# A nanobody against an SCP domain protein

The target is an SCP domain-containing protein from Pentapetalae: MVWDANVAAYAQNYANERRGDCNLVHSSGGPYGENLAKGSGDFTGTAAVNSWVGEKASYDHNSNTCAQGAVCGHYTQVVWRNSVKLGCARVQCTNNGWWFVICSYSPRGNYVGQSPY

The starting binder is a nanobody (VHH): QVQLQESGGGVVGPGGSLRLACAFSGRDINDYDLAWFRQTPGEERDFVAAIAAFDGYISYGDFVEGRFTITRDNAKNTVNLQMNFLKPEDTADYYCAAVPSYDGGRNLFYWGQGTQVTVSS

Backbone model:
Amino acid sequence: MVWDANVAAYAQNYANERRGDCNLVHSSGGPYGENLAKGSGDFTGTAAVNSWVGEKASYDHNSNTCAQGAVCGHYTQVVWRNSVKLGCARVQCTNNGWWFVICSYSPRGNYVGQSPY
Amino acid sequence: QVQLQESGGGVVGPGGSLRLACAFSGRDINDYDLAWFRQTPGEERDFVAAIAAFDGYISYGDFVEGRFTITRDNAKNTVNLQMNFLKPEDTADYYCAAVPSYDGGRNLFYWGQGTQVTVSS
Repeated sequence: MVWDANVAAYAQNYANERRGDCNLVHSSGGPYGENLAKGSGDFTGTAAVNSWVGEKASYDHNSNTCAQGAVCGHYTQVVWRNSVKLGCARVQCTNNGWWFVICSYSPRGNYVGQSPY
Repeated sequence: QVQLQESGGGVVGPGGSLRLACAFSGRDINDYDLAWFRQTPGEERDFVAAIAAFDGYISYGDFVEGRFTITRDNAKNTVNLQMNFLKPEDTADYYCAAVPSYDGGRNLFYWGQGTQVTVSS
């Protein structure tokens, strides 16, 4: 997976849009896959990625299912085989001082009926 | 809140055709991946077909073997499944499903009530 300036610009523009409220609301109309996270203190991009990848513990690849009541879609997007371009942004929110992190993926992953690998 | 309503199920002879329709409401259909699943009593739901938001990417379950075609009409808030060359093993309840395009595992699918398809031998 390779960093892409256009994907990163999309992520940066959306992060700037969210600075005012820090809500974990996905962008609309975009062509990319998208992972969101936020946290207080020194919430780093690495902390966001660790949170997303941690969902692996709930994911069963053989059946392509997520444990009941769990969320796996951030992990499956991170490891999505066909997503080859990446761009991320991190901004500090003006309303509460938290950090908002977005990564965007091209092509998108998480297509219904497909396995990430 | 997303609501889904299927129609078009019925009884047909082997080799016949049916067209299923699903009405989507409550949210902007453009933000959703749309799909069809089917279920026989006592079995898990089987993936039939899906059509993605935005890029329109289409996937089919292996058993479809080119016999079904999924389409979406965002202007009419519908997703359709054209079913051709039907076999007795296609007999099932067929469910329309929707999921937000970004995170297929974040929320469970929104489901319709189902429509019965019966292929009599």

The site centres on a target loop running from R108 to Q114. Binder D33 forms a salt bridge with target R108, CDR2 lies against target Y111, and binder F37, F47, A50 and F109 gather around target V112. Nearby lie a second target loop, around H26–G30, and a patch around N64–T76.

Numbering is sequential along each chain and follows no antibody scheme. All substitutions are in the binder, and each mutant is made from, and compared with, the best design so far. Every structure and outcome is a computed prediction, unconfirmed by experiment.

## CDR1 and CDR3 along the target's loops

What happens with D31→S and Y102→D? Binder D31 hydrogen-bonds to target S28, while Y102 rests on target H26 and S27 and bonds through its backbone to N110. The mutant ranks worse and has no reliable pose. Shortening both side chains may loosen the hold on the H26 loop.

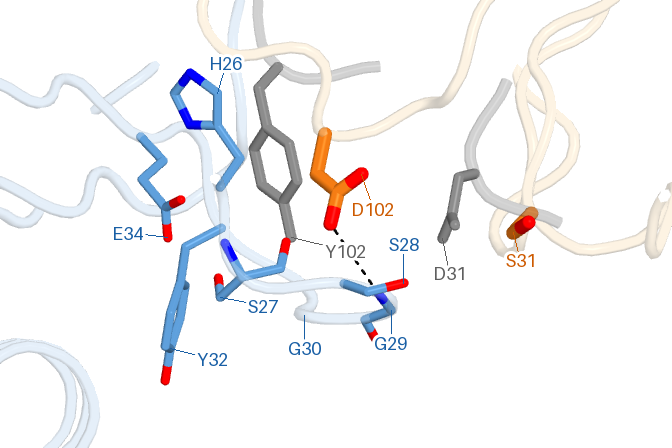
Y102→D and D31→S near target H26, S27 and S28, with old side chains gray, new ones orange and target residues blue. Here and below, any dashes link polar atoms that lie close in one sampled model; the text follows the consensus of the predictions, so the two can differ.

How do A35→F and S101→D fare? Binder A35 grazes target V112, and the backbone of S101 bonds to target R108. The modelled interface deteriorates sharply, leaving no dependable pose. A phenyl ring may not fit beside V112, though the aspartate could also be responsible.

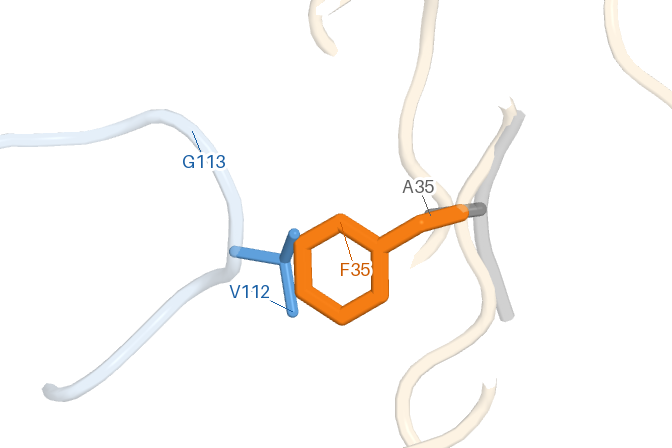
A35→F near target V112 and G113, with the mutant laid onto the earlier pose.

What of S101→A, Y102→Q and R106→Y, all in CDR3? Binder S101 bonds to target R108, Y102 lies on target H26 and S27, and R106 only brushes target G73. This mutant ranks better and becomes the best design so far. A101 makes faint contact with R108, and Q102 bonds to the backbone of target Y32. Y106 packs against target N64, C72, G73, T76 and N110, hydrogen-bonding to N64 and the Q114 backbone. A ring that covers surface and carries a hydroxyl plausibly suits this patch, but the three substitutions share the credit.

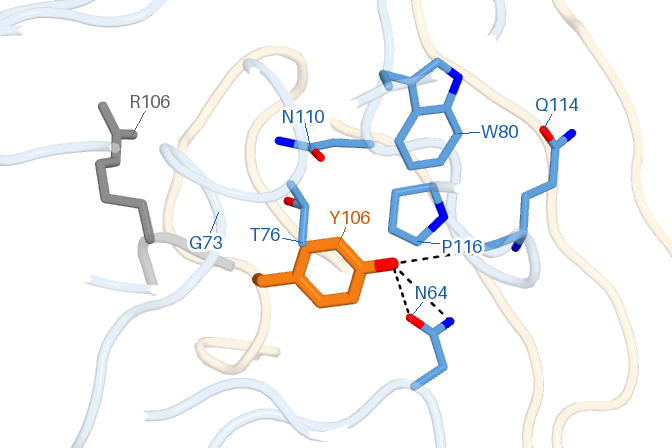
R106→Y among target N64, G73, T76 and N110, with the old binder laid onto the new pose.

Where do D31→V and A35→N lead? Binder D31 bonds to target S28, and A35 sits just within reach of target V112. The pair is predicted to be highly damaging, and the binder's placement becomes uncertain. Valine's side chain cannot hydrogen-bond, and asparagine brings a larger, polar group toward a hydrophobic neighbour; either could matter.

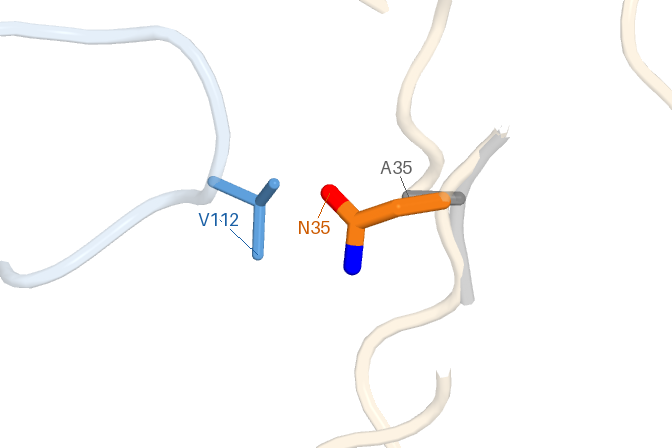
A35→N beside target V112, with the mutant laid onto the earlier pose.

## CDR2 and the middle of CDR3

What follows from F54→Y, D55→Y and G104→L? Binder F54 rests on target G29, D55 hydrogen-bonds to target Y111, and G104 skims target N110. The mutant is inferior by the score. Y54 adds a bond to the G29 backbone, Y55 moves to target P31, and L104 meets target N35, G73, H74 and N110, with a backbone bond to G73. However, the bond to Y111 disappears, and binder Y106 loses target N110 and Q114. The new contacts apparently fail to repay those losses.

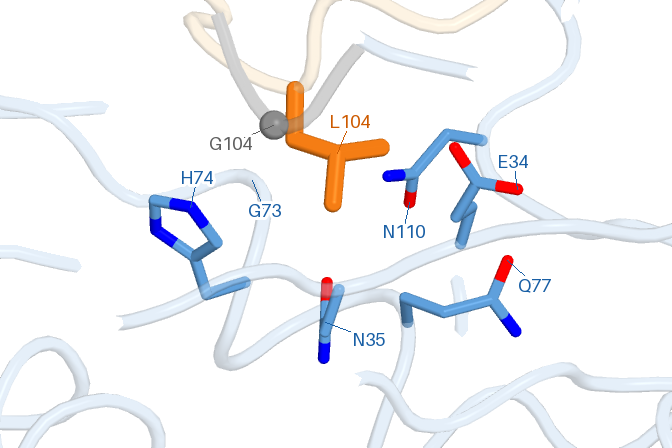
G104→L among target N35, G73, H74 and N110.

How does the complex respond to F54→V and Y106→D? Binder F54 lies on target G29, and Y106 spreads over the patch around target N64 and T76. These substitutions are predicted to destabilize it. V54 hardly reaches target G30, and D106 hardly reaches target H74. Losing the tyrosine's broad contact seems the likelier cost, although position 54 also gives up packing.

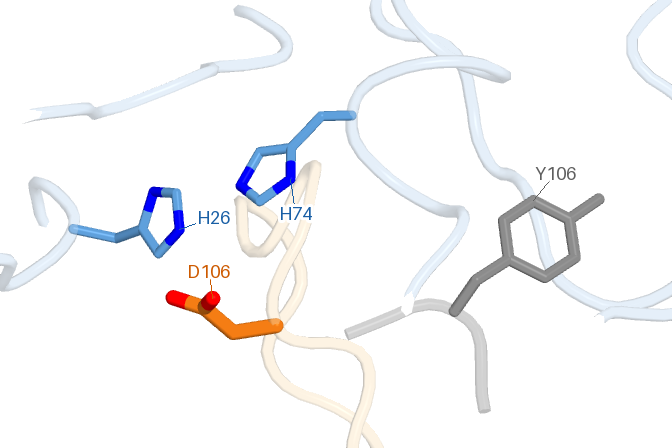
Y106→D near target H26 and H74, with the old binder laid onto the new pose.

## Facing target R108 to V112

What do D33→F and A50→R do? Binder D33 pairs with target R108, and A50 packs against target V112. The mutant ranks far worse, with no trustworthy pose. Phenylalanine cannot form the salt bridge, and a long, charged arginine probably fits poorly where a methyl group meets valine.

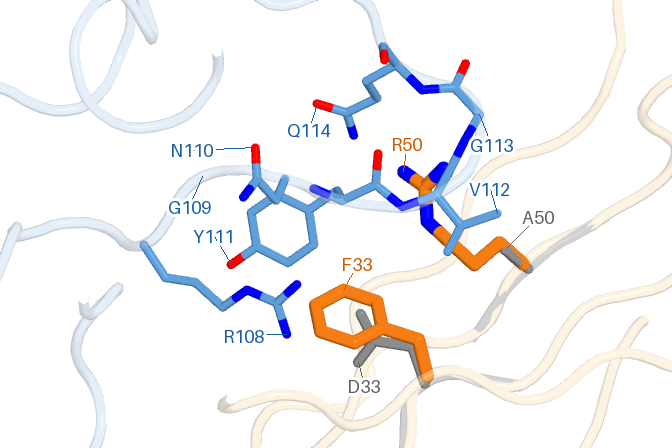
A50→R and D33→F along target R108–Q114, with the mutant laid onto the earlier pose.

And D33→I with A35→L? Binder D33 supplies the charge opposite target R108, while A35 lightly touches target V112. The modelled interface deteriorates severely, and no clear pose emerges. Both new side chains are hydrophobic, but one removes the charge pair and the other may crowd V112.

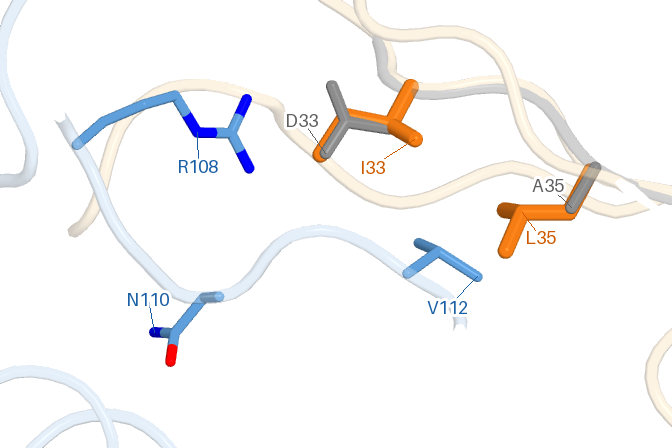
D33→I and A35→L near target R108, N110 and V112, with the mutant laid onto the earlier pose.

What is the effect of A52→G and G104→R? Binder A52 packs against target Y111, and G104 is at the edge of target N110. The result is far inferior by the score, and the pose is unresolved. Glycine removes the methyl group facing Y111, while arginine may be too bulky for the CDR3 loop at this point.

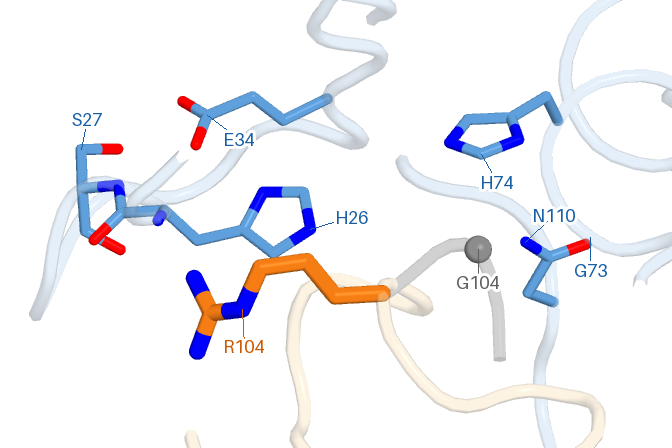
G104→R near target E34, H74 and N110, with the mutant laid onto the earlier pose.

## Binder position 59 and the CDR3 loop

How do S59→T and G105→P compare? Binder S59 hydrogen-bonds to target Q114, and G105 has no consistent partner. The modelled interface improves greatly, and both substitutions are carried forward. T59 keeps the bond and adds packing on target G113, while P105 settles against target N110 and V112. Binder Y106 trades target G73, N110 and Q114 for T65 and C66, and binder N107 gains a bond to the backbone of target A67. Threonine adds a methyl without giving up the hydroxyl, and proline may stiffen CDR3 in a useful shape; their shares cannot be separated.

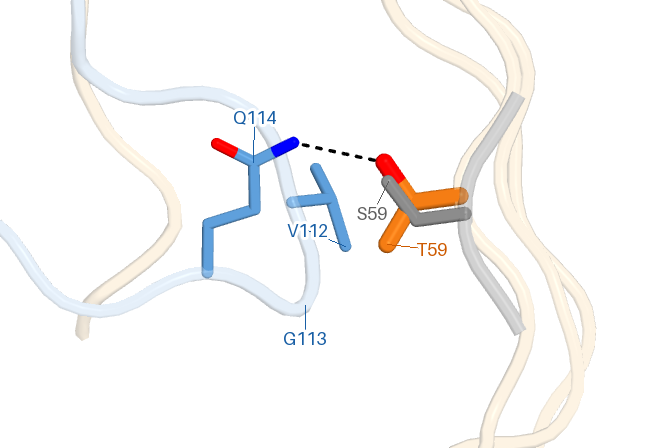
S59→T beside target V112, G113 and Q114.

What comes of T59→S, Q102→Y and N107→D? Binder T59 contacts target G113 and Q114. Q102 packs on target H26, G33 and E34 and bonds to the Y32 backbone, while N107 bonds to the backbones of target A67 and A70. The mutant ranks worse. S59 keeps Q114 but loses G113, and Y102 retains the packing while bonding to target S27 and N110 instead. D107 shifts to target V71, C72 and G73, and binder Y106 regains Q114 but leaves T65, C66 and C72. This rearrangement may be the cost, since aspartate lacks the amide that lets asparagine donate hydrogen bonds.

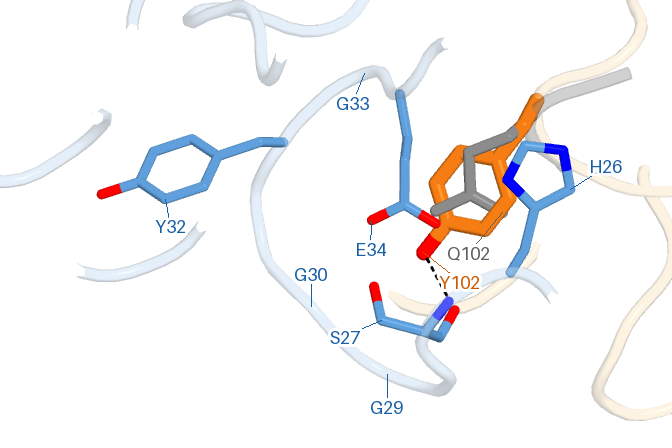
Q102→Y near target H26, S27, G33 and E34.

What about P105→L with N107→D? Binder P105 lies against target N110 and V112, and N107 holds the backbones of target A67 and A70. The combination is predicted to be damaging. L105 packs on target Y59 instead, D107 merely grazes target V71, and binder Y106 loses target Y59 and C72. Both mutants carrying D107 disturb Y106, which suggests, without proving, that asparagine helps position this stretch.

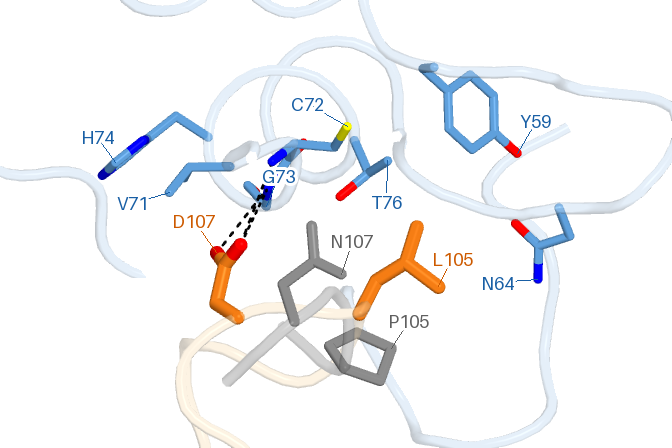
N107→D and P105→L near target Y59, V71 and C72, with the old binder laid onto the new pose.

How do A52→V and D103→Y turn out? Binder A52 touches target Y111, and D103 hydrogen-bonds to target H26. They are predicted to destabilize the complex strongly, and no firm pose is found. Valine may crowd Y111, and tyrosine replaces a compact acidic partner for histidine with a large ring.

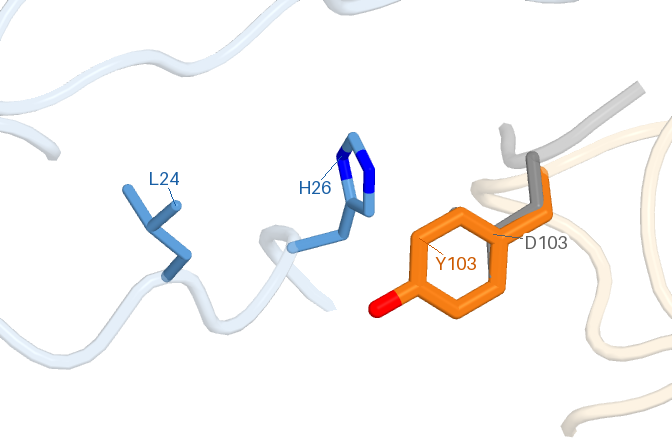
D103→Y beside target L24 and H26.

## CDR2 and its neighbours

What changes with F54→Q and F109→L? Binder F54 covers target G29, and F109 packs against target V112. The mutant is superior by the score and becomes the best design so far. Q54 still lies on G29, while L109 has no lasting target contact. Binder D31 gains a bond to the G29 backbone, and Q102 gains a backbone bond to target N110 while losing target G33. A small shift in fit may be responsible, but the contacts at the substituted positions do not explain the gain.

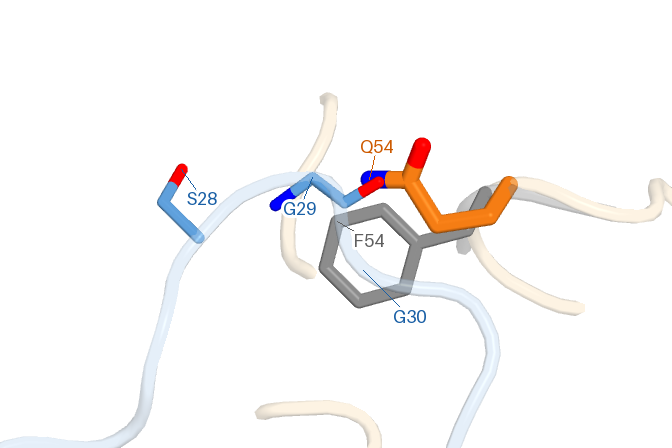
F54→Q beside target S28, G29 and G30.

What results from Y57→K, T59→F and A101→L? Binder Y57 packs on target Y111, T59 meets target G113 and Q114, and the A101 backbone bonds to target R108. This mutant ranks much worse and cannot be placed with confidence. It removes an aromatic contact and a hydrogen-bonding hydroxyl while adding bulk near R108, any of which could contribute.

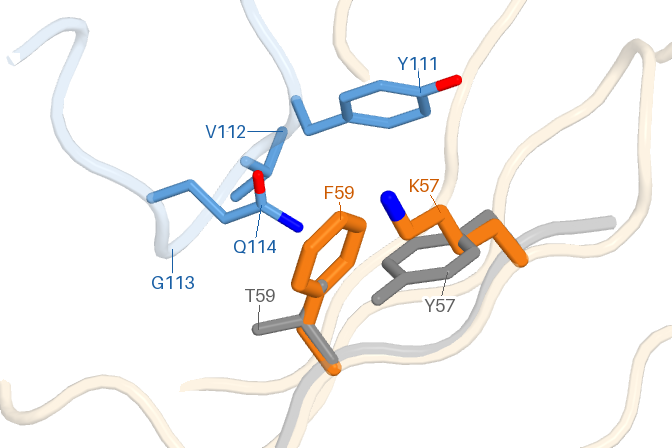
T59→F and Y57→K near target Y111–Q114, with the mutant laid onto the earlier pose.

How does the design respond to D33→W and Y57→F? Binder D33 forms the salt bridge to target R108, and Y57 lies against target Y111. The modelled interface deteriorates markedly, with no convincing pose. Phenylalanine keeps the ring at 57, so the lost charge and added bulk at 33 are the stronger suspects.

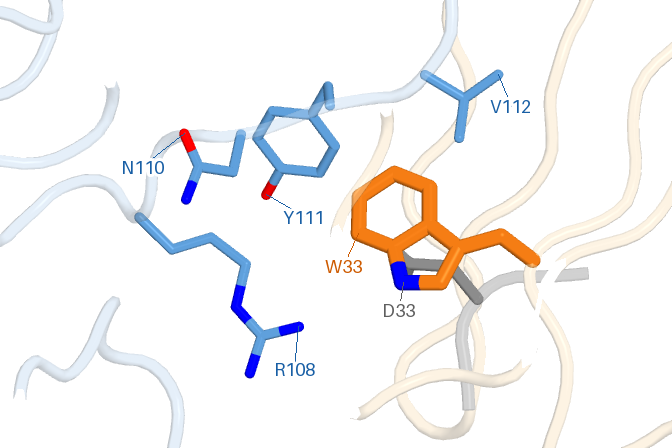
D33→W near target R108, N110, Y111 and V112.

## The whole interface

The best design overall carries F54→Q, S59→T, S101→A, Y102→Q, G105→P, R106→Y and F109→L. It ranks far better than the start, and its interface is predicted with confidence.

Its sequence is: QVQLQESGGGVVGPGGSLRLACAFSGRDINDYDLAWFRQTPGEERDFVAAIAAQDGYITYGDFVEGRFTITRDNAKNTVNLQMNFLKPEDTADYYCAAVPAQDGPYNLLYWGQGTQVTVSS

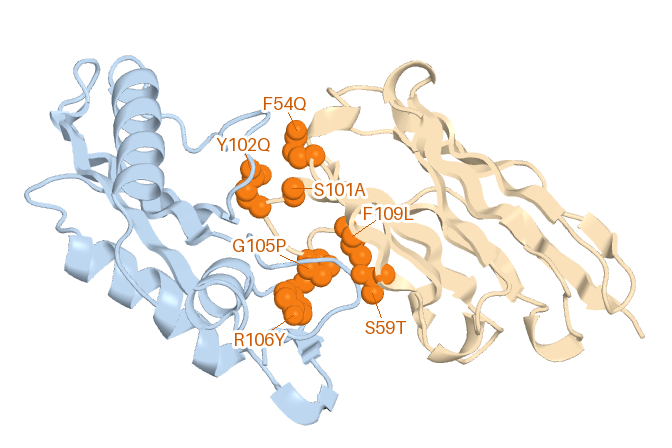
The final complex, with the target pale blue, the binder pale orange and side chains that differ from the start as orange spheres.

Along the target's central loop, the predictions favor an acid at binder position 33 opposite R108. Target V112 is best met by binder F37, F47, A50 and P105, and target Y111 by a small A52, a hydrogen-bonding D55 and an aromatic Y57. Threonine at binder 59 serves both target G113 and Q114.

On the flanks, they favor binder Y106 across the target's N64–T76 patch, with N107 bonding to the target backbone beside it. The target's H26–G30 loop suits polar partners: binder D31, Q54, Q102 and D103.

The predictions argue against hydrophobic replacements for binder D33, larger side chains at binder 35, 50, 52, 101 and 104, glycine at 52, and aspartate at 106 or 107. Because every mutant combines substitutions, these preferences are inferences, best supported where a pattern repeats, as at positions 33 and 35.